The target was a DUF4326 domain-containing protein from Salipiger marinus, possibly represented here by a single domain. Its binding site spanned helices and loops in which many acidic side chains lay among exposed aromatic ones. The structures and all effects on binding described here were a prediction model's estimates, presumably reasonable but never measured.

Target sequence: MTPRRIQVTRARPWRAEHPEAVIVARPTKWGNPFDYRAAAELGYGDGRGAAVDAFAGWLRGEDWGIPQGQTRASMAAKRVVIRRSLHELRGRDLACWCPLDGPCHADVLLRIANEEDGMTEKANTELTLEEWTERFTAHMVKMAGFTHFDDGAAVEDYAREVAPASWHDPLNREDGPETCAESDMDYWGED

Starting minibinder sequence: SREEILARFKKMLEEMPRAELGRTVRRLKRFLEASTNEGRRAMLEAMIALTEEELYRRAPKRR

Co-folded model of the target and the binder:
């Protein structure tokens, strides 16, 4: 069985034709909190597609915008509720108002809920935390060109302290430890 | 307004851990590279600048 997105309309009850479908539109917990109008004003192409992309990134841990009336904390809580509940959607058709020939956050939910446990970031790396920290540190020490900051702290110690946070973030893991180390160094204070 | 959107974005950045700020700026730069719309590019540049400012503010002190 291949679960699909279903478009519902006022014209007739969707439950009569799709009794097993789950509605994922607002105001259910599955609703996309990102406003397509605001996404368009932020420069993300057409607003609906951008709002769907924001939804997908947000579910993966990205915090690029806070919708009107939300806080960083309330958005994190919403994400936890959705992710903890994804098993409810596995194998189910998902109903929303969006046209079937256009973007919809239901497509994101379909993909995530029905993927195998390999949903971890397959894009970049299978490094353990120890392997990540070692490569991050080695690269940062190599690229720094000095061994100690002005306050006496060793660059190596700094690198080992900050490397784990990037490993814990799936979007950073996609980019790899060397990229994350260089990005951190790009913003070291100068003079 | 765009000013209000940027102000909310800036406040959000203040709550982000440094590692997340780093990936945010990298993603915004990728979006900028892919964009040809002048208004979108200007907004992305402003968001990048705010994110970089926050990263610098939190940086370890150097010489």
């Amino acid at each position: 069985m291949t679960p699909r997105r279903i478009q519902v309309t006022r014209a007739r009850p969707w439950r009569a034709e799709h009794p097993e479908a789950v509605i994922v539109a607002r105001p259910t917990k599955w609703g996309n909190p990102f406003d397509y109008r605001a996404a368009a004003e932020l420069g993300y192409g057409d607003g609906r597609g951008a709002a769907v992309d924001a939804f997908a990134g947000w579910l993966r841990g990205e915090d690029w915008g806070i919708p009107q009336g939300q806080t960083r904390a309330s958005m994190a809580a919403k994400r936890v509720v959705i992710r903890r509940s994804l098993h409810e959607l596995r194998g189910r058709d998902l109903a929303c108002w969006c046209p079937l020939d256009g973007p919809c956050h239901a497509d994101v939910l379909l993909r995530i809920a029905n993927e195998e446990d390999g949903m971890t970031e397959k894009a970049n790396t299978e490094l353990t935390l120890e392997e990540w920290t070692e490569r991050f540190t080695a690269h940062m020490v190599k690229m720094a060109g000095f061994t100690h900051f002005d306050d006496g702290a060793a660059v190596e110690d700094y690198a080992r302290e900050v490397a784990p946070a990037s490993w814990h973030d799936p979007l950073n893991r996609e980019d790899g430890p060397e990229t994350c180390a260089e990005s951190d160094m790009d913003y070291w204070g100068e003079d | 307004s765009r000013e209000e959107i940027l102000a909310r974005f800036k406040k959000m950045l203040e709550e982000m851990p440094r590692a997340e700020l780093g990936r945010t700026v990298r993603r915004l730069k990728r979006f900028l590279e892919a964009s040809t719309n002048e208004g979108r590019r200007a907004m992305l540049e402003a968001m990048i600048a705010l994110t970089e400012e926050e990263l610098y503010r939190r940086a370890p002190k150097r010489r």

The 63-residue binder had three helices and a short C-terminal tail. Arginines on helix 2 paired with target carboxylates, helices 2 and 3 met at target Y187, and the tail lay against target W188. Each candidate was built from the best design so far, the incumbent, and compared with it.

## Candidate 1

With F31->Y, M43->R, A59->V and P60->S, the binder scored below the starting design, which stayed the incumbent. Binder F31 had rested against target Y44, and binder A59 and P60 against target W188. Losing the rigid proline may have loosened the tail, but the model could not place this candidate reliably, so the cause remained uncertain.

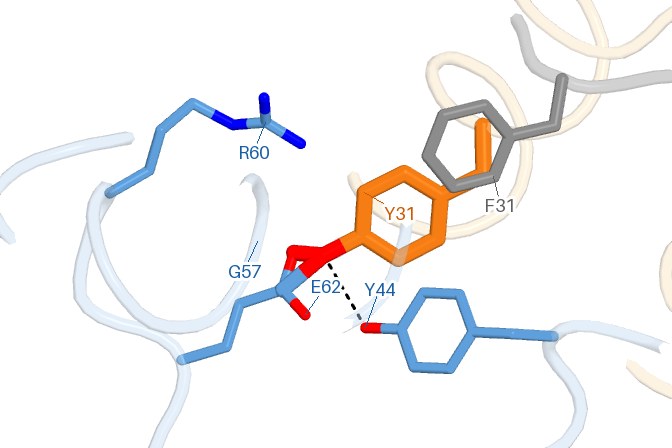
Binder F31->Y near target Y44, R60 and E62, with the old side chain gray, the new one orange and target residues blue. In every panel, a dashed line is a polar contact in that particular model; the discussion ignores those that don't recur across predictions.

## Candidate 2

R40->L and A59->L gave a predicted loss and were dropped. Binder R40 had only grazed target G45, while binder A59 had touched target W188. No trustworthy complex emerged to show whether the lost charge or the added bulk mattered.

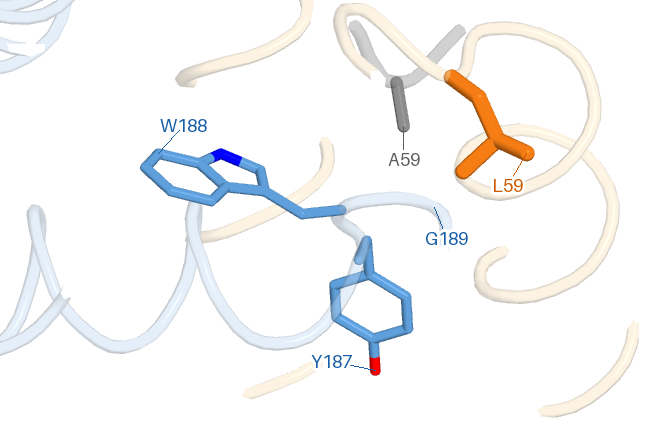
Binder A59->L near target Y187, W188 and G189.

## Candidate 3

G22->L with A59->Y was far more likely to bind, by the model, and became the incumbent. Glycine had made no lasting contact, whereas binder L22, on helix 2, nestled against target S183, D184 and Y187. Leucine plausibly filled a gap beside the tyrosine ring, and it also favors a helix more than glycine does. Binder Y59 gave up the alanine's contact with target W188, making L22 the likelier contributor, although neither was tested alone.

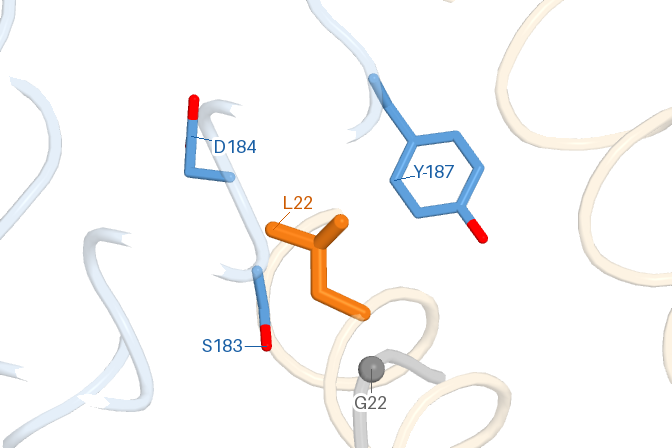
Binder G22->L beside target S183, D184 and Y187.

## Candidate 4

A large predicted loss followed M16->K and L22->R, and neither was kept. Both put a charge in place of a hydrophobic side chain, binder M16 having lain against target R72 and binder L22 against target Y187. Repulsion from R72 or disrupted packing could have been responsible, but the binding mode was too uncertain to tell.

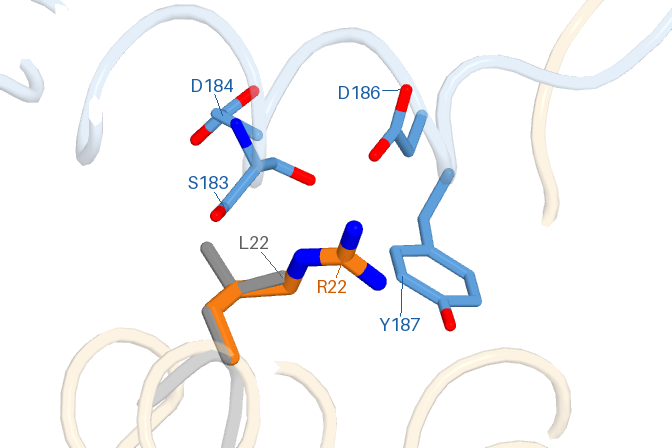
Binder L22->R laid onto the incumbent's pose, near target S183, D184, D186 and Y187.

## Candidate 5

F31->S and N37->A scored above the incumbent and were carried forward. Binder F31, by now against target E62 and W64, gave way to a serine that hydrogen-bonded to E62, a natural partner for a hydroxyl. In the following loop, binder N37 had only brushed target G43, but the alanine touched target A50 and made a backbone hydrogen bond to target D53, as did binder T36. The smaller side chains may together have let this end of the binder settle closer.

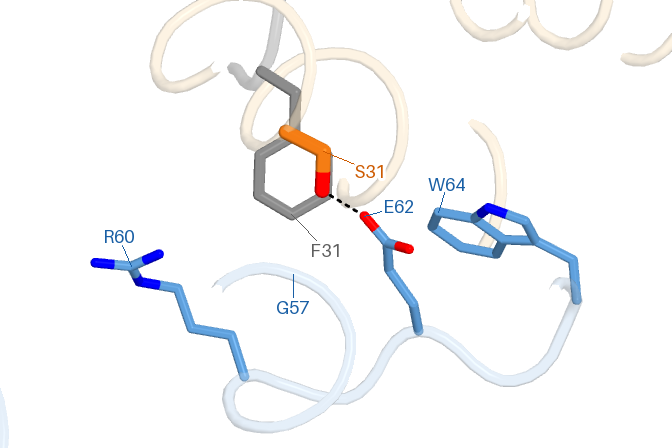
Binder F31->S near target R60, E62 and W64.

## Candidate 6

A19->L with R27->Y produced no clear predicted change, so the incumbent stood. On helix 2, binder L19 stayed against target A165 but lacked the alanine's backbone hydrogen bond to target N172. Binder Y27 traded the arginine's salt bridges with target E174 and D175 for a hydrogen bond to D175, while still lying against target L171. A charge at this position therefore seemed dispensable.

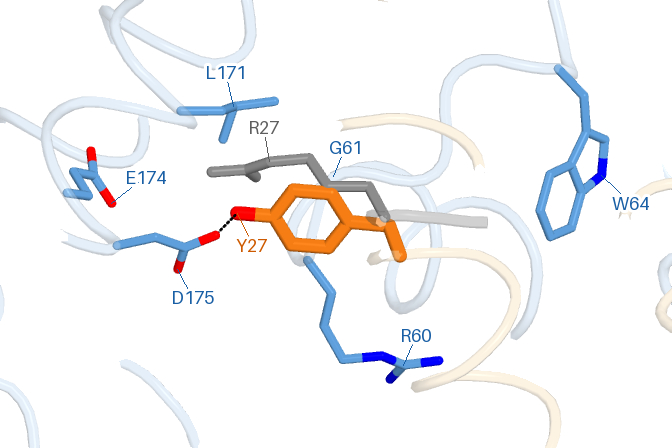
Binder R27->Y near target R60, L171, E174 and D175.

## Candidate 7

The candidate carrying L22->F and K61->P scored level with the incumbent and was not adopted. Binder F22 covered target S183, D184 and Y187 just as leucine had, suggesting that either large hydrophobic side chain could serve. In the tail, binder K61 had leaned on target G189, which the proline only skimmed.

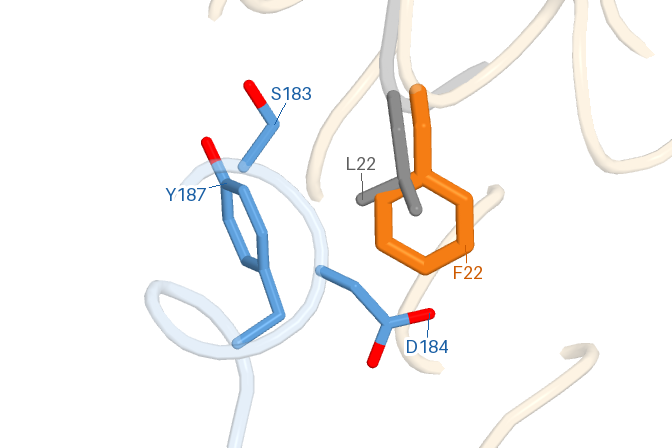
Binder L22->F beside target S183, D184 and Y187.

## Candidate 8

Together, S31->F, R40->Y, M47->K and A49->K were expected to reduce affinity and were discarded. Restoring binder F31 removed the serine's hydrogen bond to target E62, and binder Y40 lacked the arginine's salt bridge to the same glutamate. On helix 3, binder K47 bonded to the backbone of target D63 instead of covering target W64, and position 49 remained out of contact. Binder F9 and M12 also left W64, so poorer burial of that ring may have contributed, even though Y40 reached it.

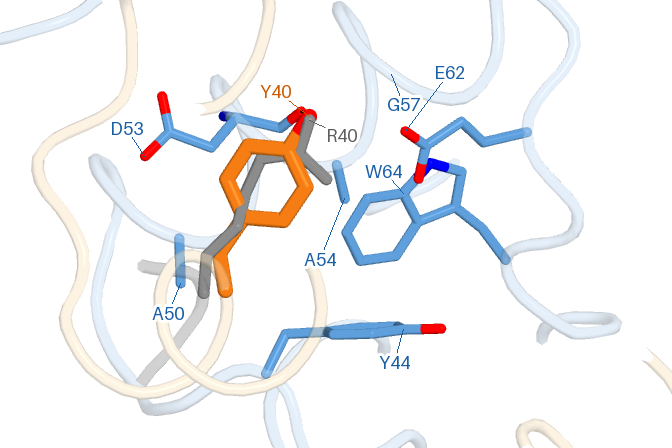
Binder R40->Y near target Y44, D53, E62 and W64.

## Candidate 9

S31->M, A37->Y, E52->D and Y56->N left the binder less likely to bind, by the model, and the incumbent remained. Binder M31 touched target E62 without the serine's hydrogen bond, and binder Y37 lost the alanine's hold on target A50 and D53, consistent with a preference for small residues at these positions. On helix 3, binder D52 preserved the hydrogen bond to target Y187, but binder N56 hardly reached that ring, which the tyrosine had packed against.

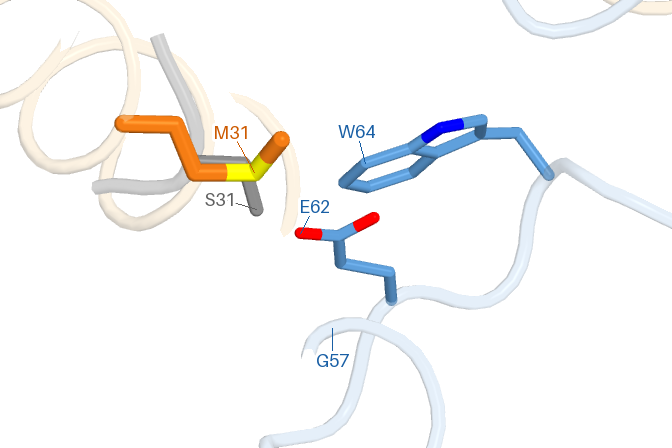
Binder S31->M near target G57, E62 and W64.

## Candidate 10

I5->R, R18->Q, A19->M and L22->A scored far below the incumbent and were rejected. Neutral binder Q18 lost the arginine's salt bridge and hydrogen bond to target D184. Binder A22 reached only target S183, and binder V25 and K29 also let go of target Y187. Binder R5 shifted from target L42 to E41, and binder M19 gained packing on target F136 and D184. Those new contacts apparently could not offset the weakened grip around Y187.

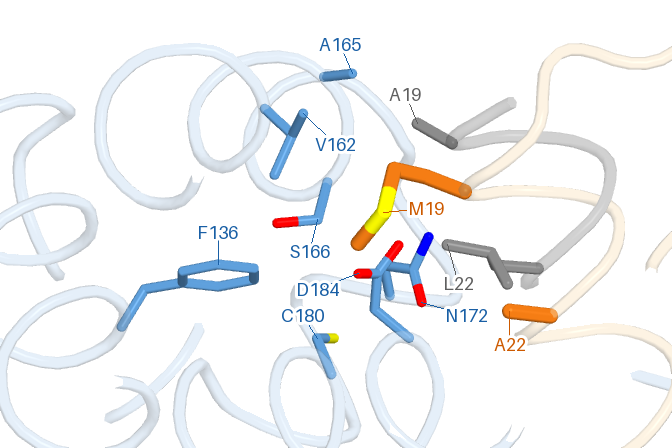
Binder A19->M and L22->A near target F136, A165, N172 and D184.

## Candidate 11

R23->N with L44->F was expected to reduce affinity sharply and was set aside. Binder R23, on helix 2, had formed salt bridges with target D63 and D169. The shorter, neutral asparagine still touched target L171 and N172 but only hydrogen-bonded to D169. Because binder F44 met target W64 as leucine had, the missing charge was the more plausible cause.

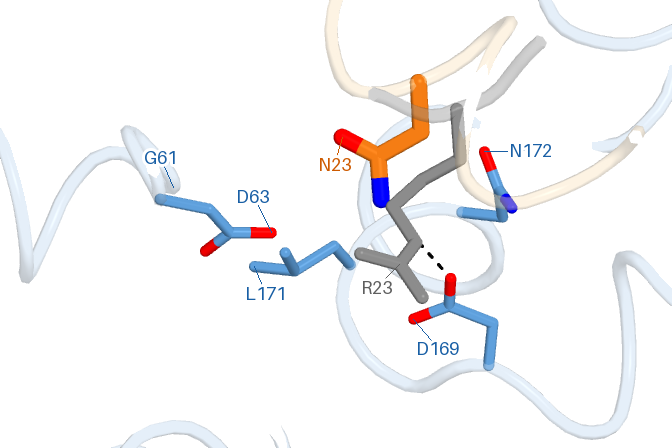
Binder R23->N near target D63, D169, L171 and N172.

## Candidate 12

Predicted binding was essentially unchanged by A19->F, R40->F, M43->I and L44->I, and none was retained. Binder F19 spread over a largely hydrophobic patch including target F136, V162 and C180. Binder F40 kept the arginine's packing on target Y44, D53 and A54, without its salt bridge to target E62. Binder I43 matched the methionine's contacts, while binder I44 drew back from target W64. Gains and losses may have cancelled.

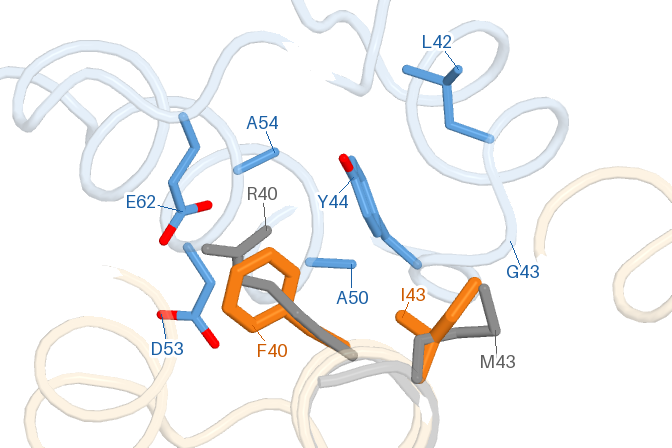
Binder R40->F and M43->I near target G43, Y44, D53 and A54.

## Candidate 13

R27->S and R40->Q made little predicted difference, leaving the incumbent in place. Binder S27 kept a hydrogen bond to the backbone of target R60, and binder Q40 still touched target Y44, but both arginines' salt bridges disappeared. A new one between binder E20 and target R72 may have compensated in part; otherwise the contacts did not explain this tolerance.

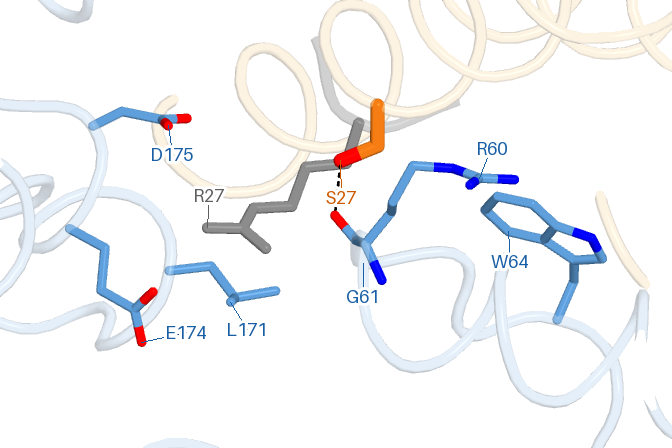
Binder R27->S near target R60, G61, E174 and D175.

## Candidate 14

With R23->K and S31->R, the binder was much less likely to bind, by the model, and the pair was abandoned. No dependable complex was predicted. Lysine kept the charge of binder R23 but not its broad guanidinium group, which may have been needed to span target D63 and D169. Alternatively, binder R31 may have been too bulky where serine had bonded to target E62.

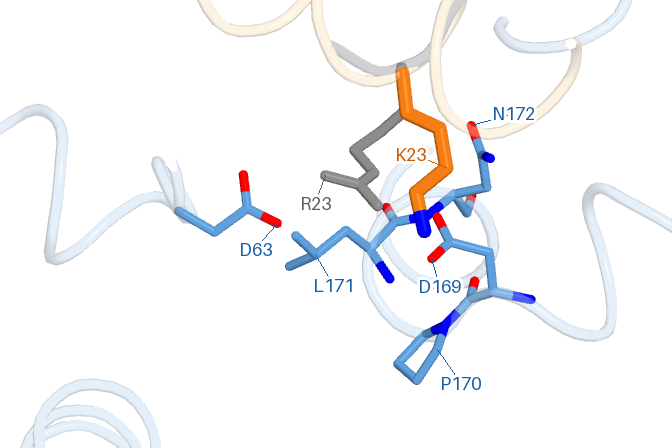
Binder R23->K laid onto the incumbent's pose, near target D63, D169, L171 and N172.

## Candidate 15

I5->A, M12->E, E20->K and R40->Y brought a predicted gain and formed the new incumbent. On helix 1, binder A5 still touched target L42, and binder E12 exchanged packing on target W64 for a salt bridge with target R72. Binder K20 made little contact but removed a negative charge near target D169. Binder Y40 gave up the salt bridge to target E62 and extended its packing from target Y44, D53 and A54 to A50. Better charge matching was a plausible explanation, since Y40 had also appeared in the losing candidate 8, but no replacement was isolated.

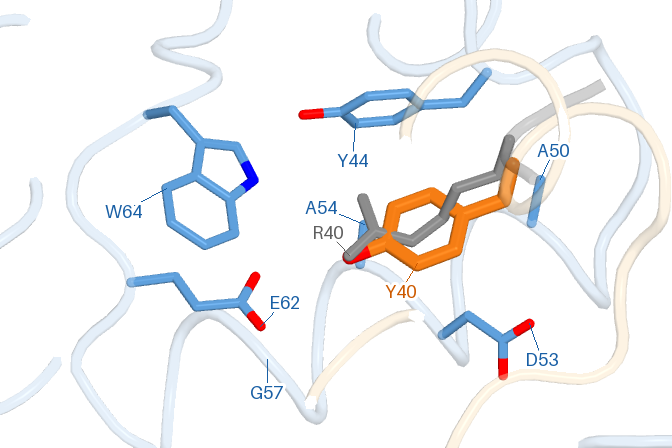
Binder R40->Y near target Y44, A50, D53 and A54.

## Candidate 16

E12->Y and A19->K scored below the incumbent and went no further. Binder Y12 hydrogen-bonded to target D63 and touched target R72, but could not form the glutamate's salt bridge. Binder K19 retained target A165 while losing target S166 and the backbone bond to target N172. Its charge may have suited this mostly nonpolar patch poorly.

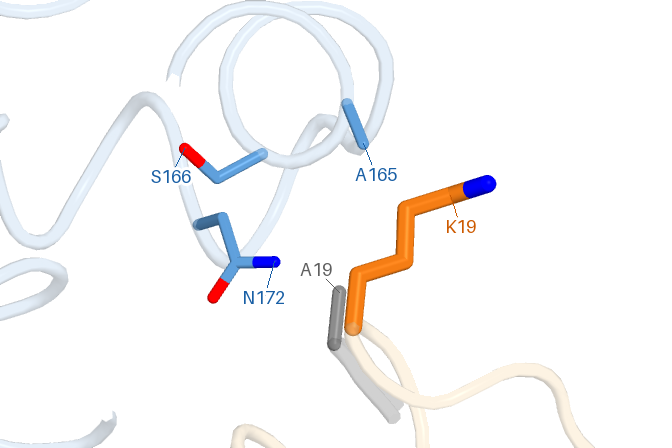
Binder A19->K near target A165, S166 and N172.

## Candidate 17

V25->I with R62->E led to a predicted loss and was not kept. Binder I25 met target Y187 as valine had, though binder E52 lost that ring. In the tail, binder R62 had paired with target D151, touched target F149 and made a backbone bond with target W188. The glutamate held none of these, and binder R63 lost its backbone bond to target D150, suggesting that charge repulsion had displaced the tail.

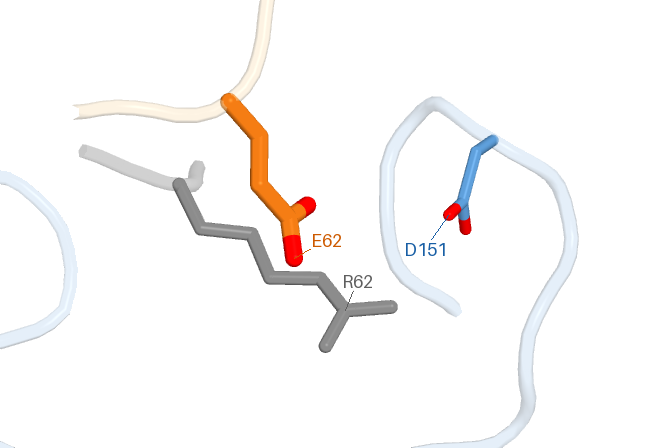
Binder R62->E near target D151, with the old binder laid onto the new pose.

## Candidate 18

A5->M, R27->V, A34->Q and Y40->V were expected to reduce affinity, and the incumbent was retained. Binder V27 touched target R60, G61 and E62 but made none of the arginine's polar bonds. Binder V40 kept only target Y44, and the preceding loop loosened from target D53. Binder M5 slipped from target L42, and position 34 stayed peripheral. Both valines favor helices poorly, which may explain why they fared worse than the serine and glutamine of candidate 13.

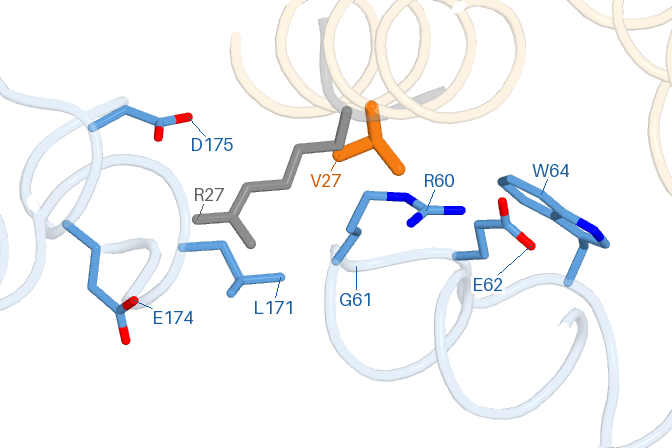
Binder R27->V near target R60, G61, E62, E174 and D175.

## What the predictions favored

Candidate 15 was the best design overall, far more likely to bind than the start, by the model, and with a confidently predicted interface. It carried I5->A, M12->E, E20->K, G22->L, F31->S, N37->A, R40->Y and A59->Y.

Final sequence: SREEALARFKKELEEMPRAKLLRTVRRLKRSLEASTAEGYRAMLEAMIALTEEELYRRYPKRR

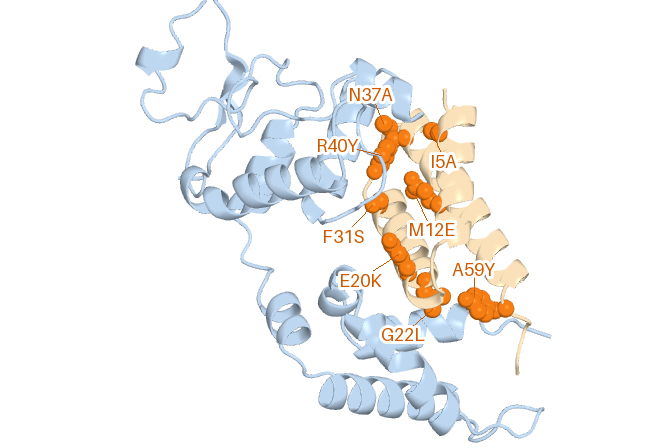
The final complex, with the target pale blue, the binder pale orange and side chains differing from the start shown as orange spheres.

Replacements always came in groups, so preferences at single positions were inferences. The predictions favored leucine or phenylalanine at binder position 22 against target Y187, supported by binder V25, K29, E52, L55 and Y56. They also favored arginines facing target acids: binder R18 at D184, R23 at D63 and D169, and R62 at D151. Binder R26, paired with target D175, was never varied. Small residues suited binder positions 31 and 37, allowing hydrogen bonds to target E62 and D53. Glutamate at binder position 12, facing target R72, and lysine at position 20 accompanied a predicted gain.

Binder positions 27 and 40 tolerated several polar or aromatic side chains, and position 19 accepted alanine, leucine or phenylalanine. The predictions argued against a tiny or charged residue at binder position 22, lysine at 19, even a conservative replacement of R23, bulk at 31 or 37, valines at 27 and 40, and a negative charge at 62.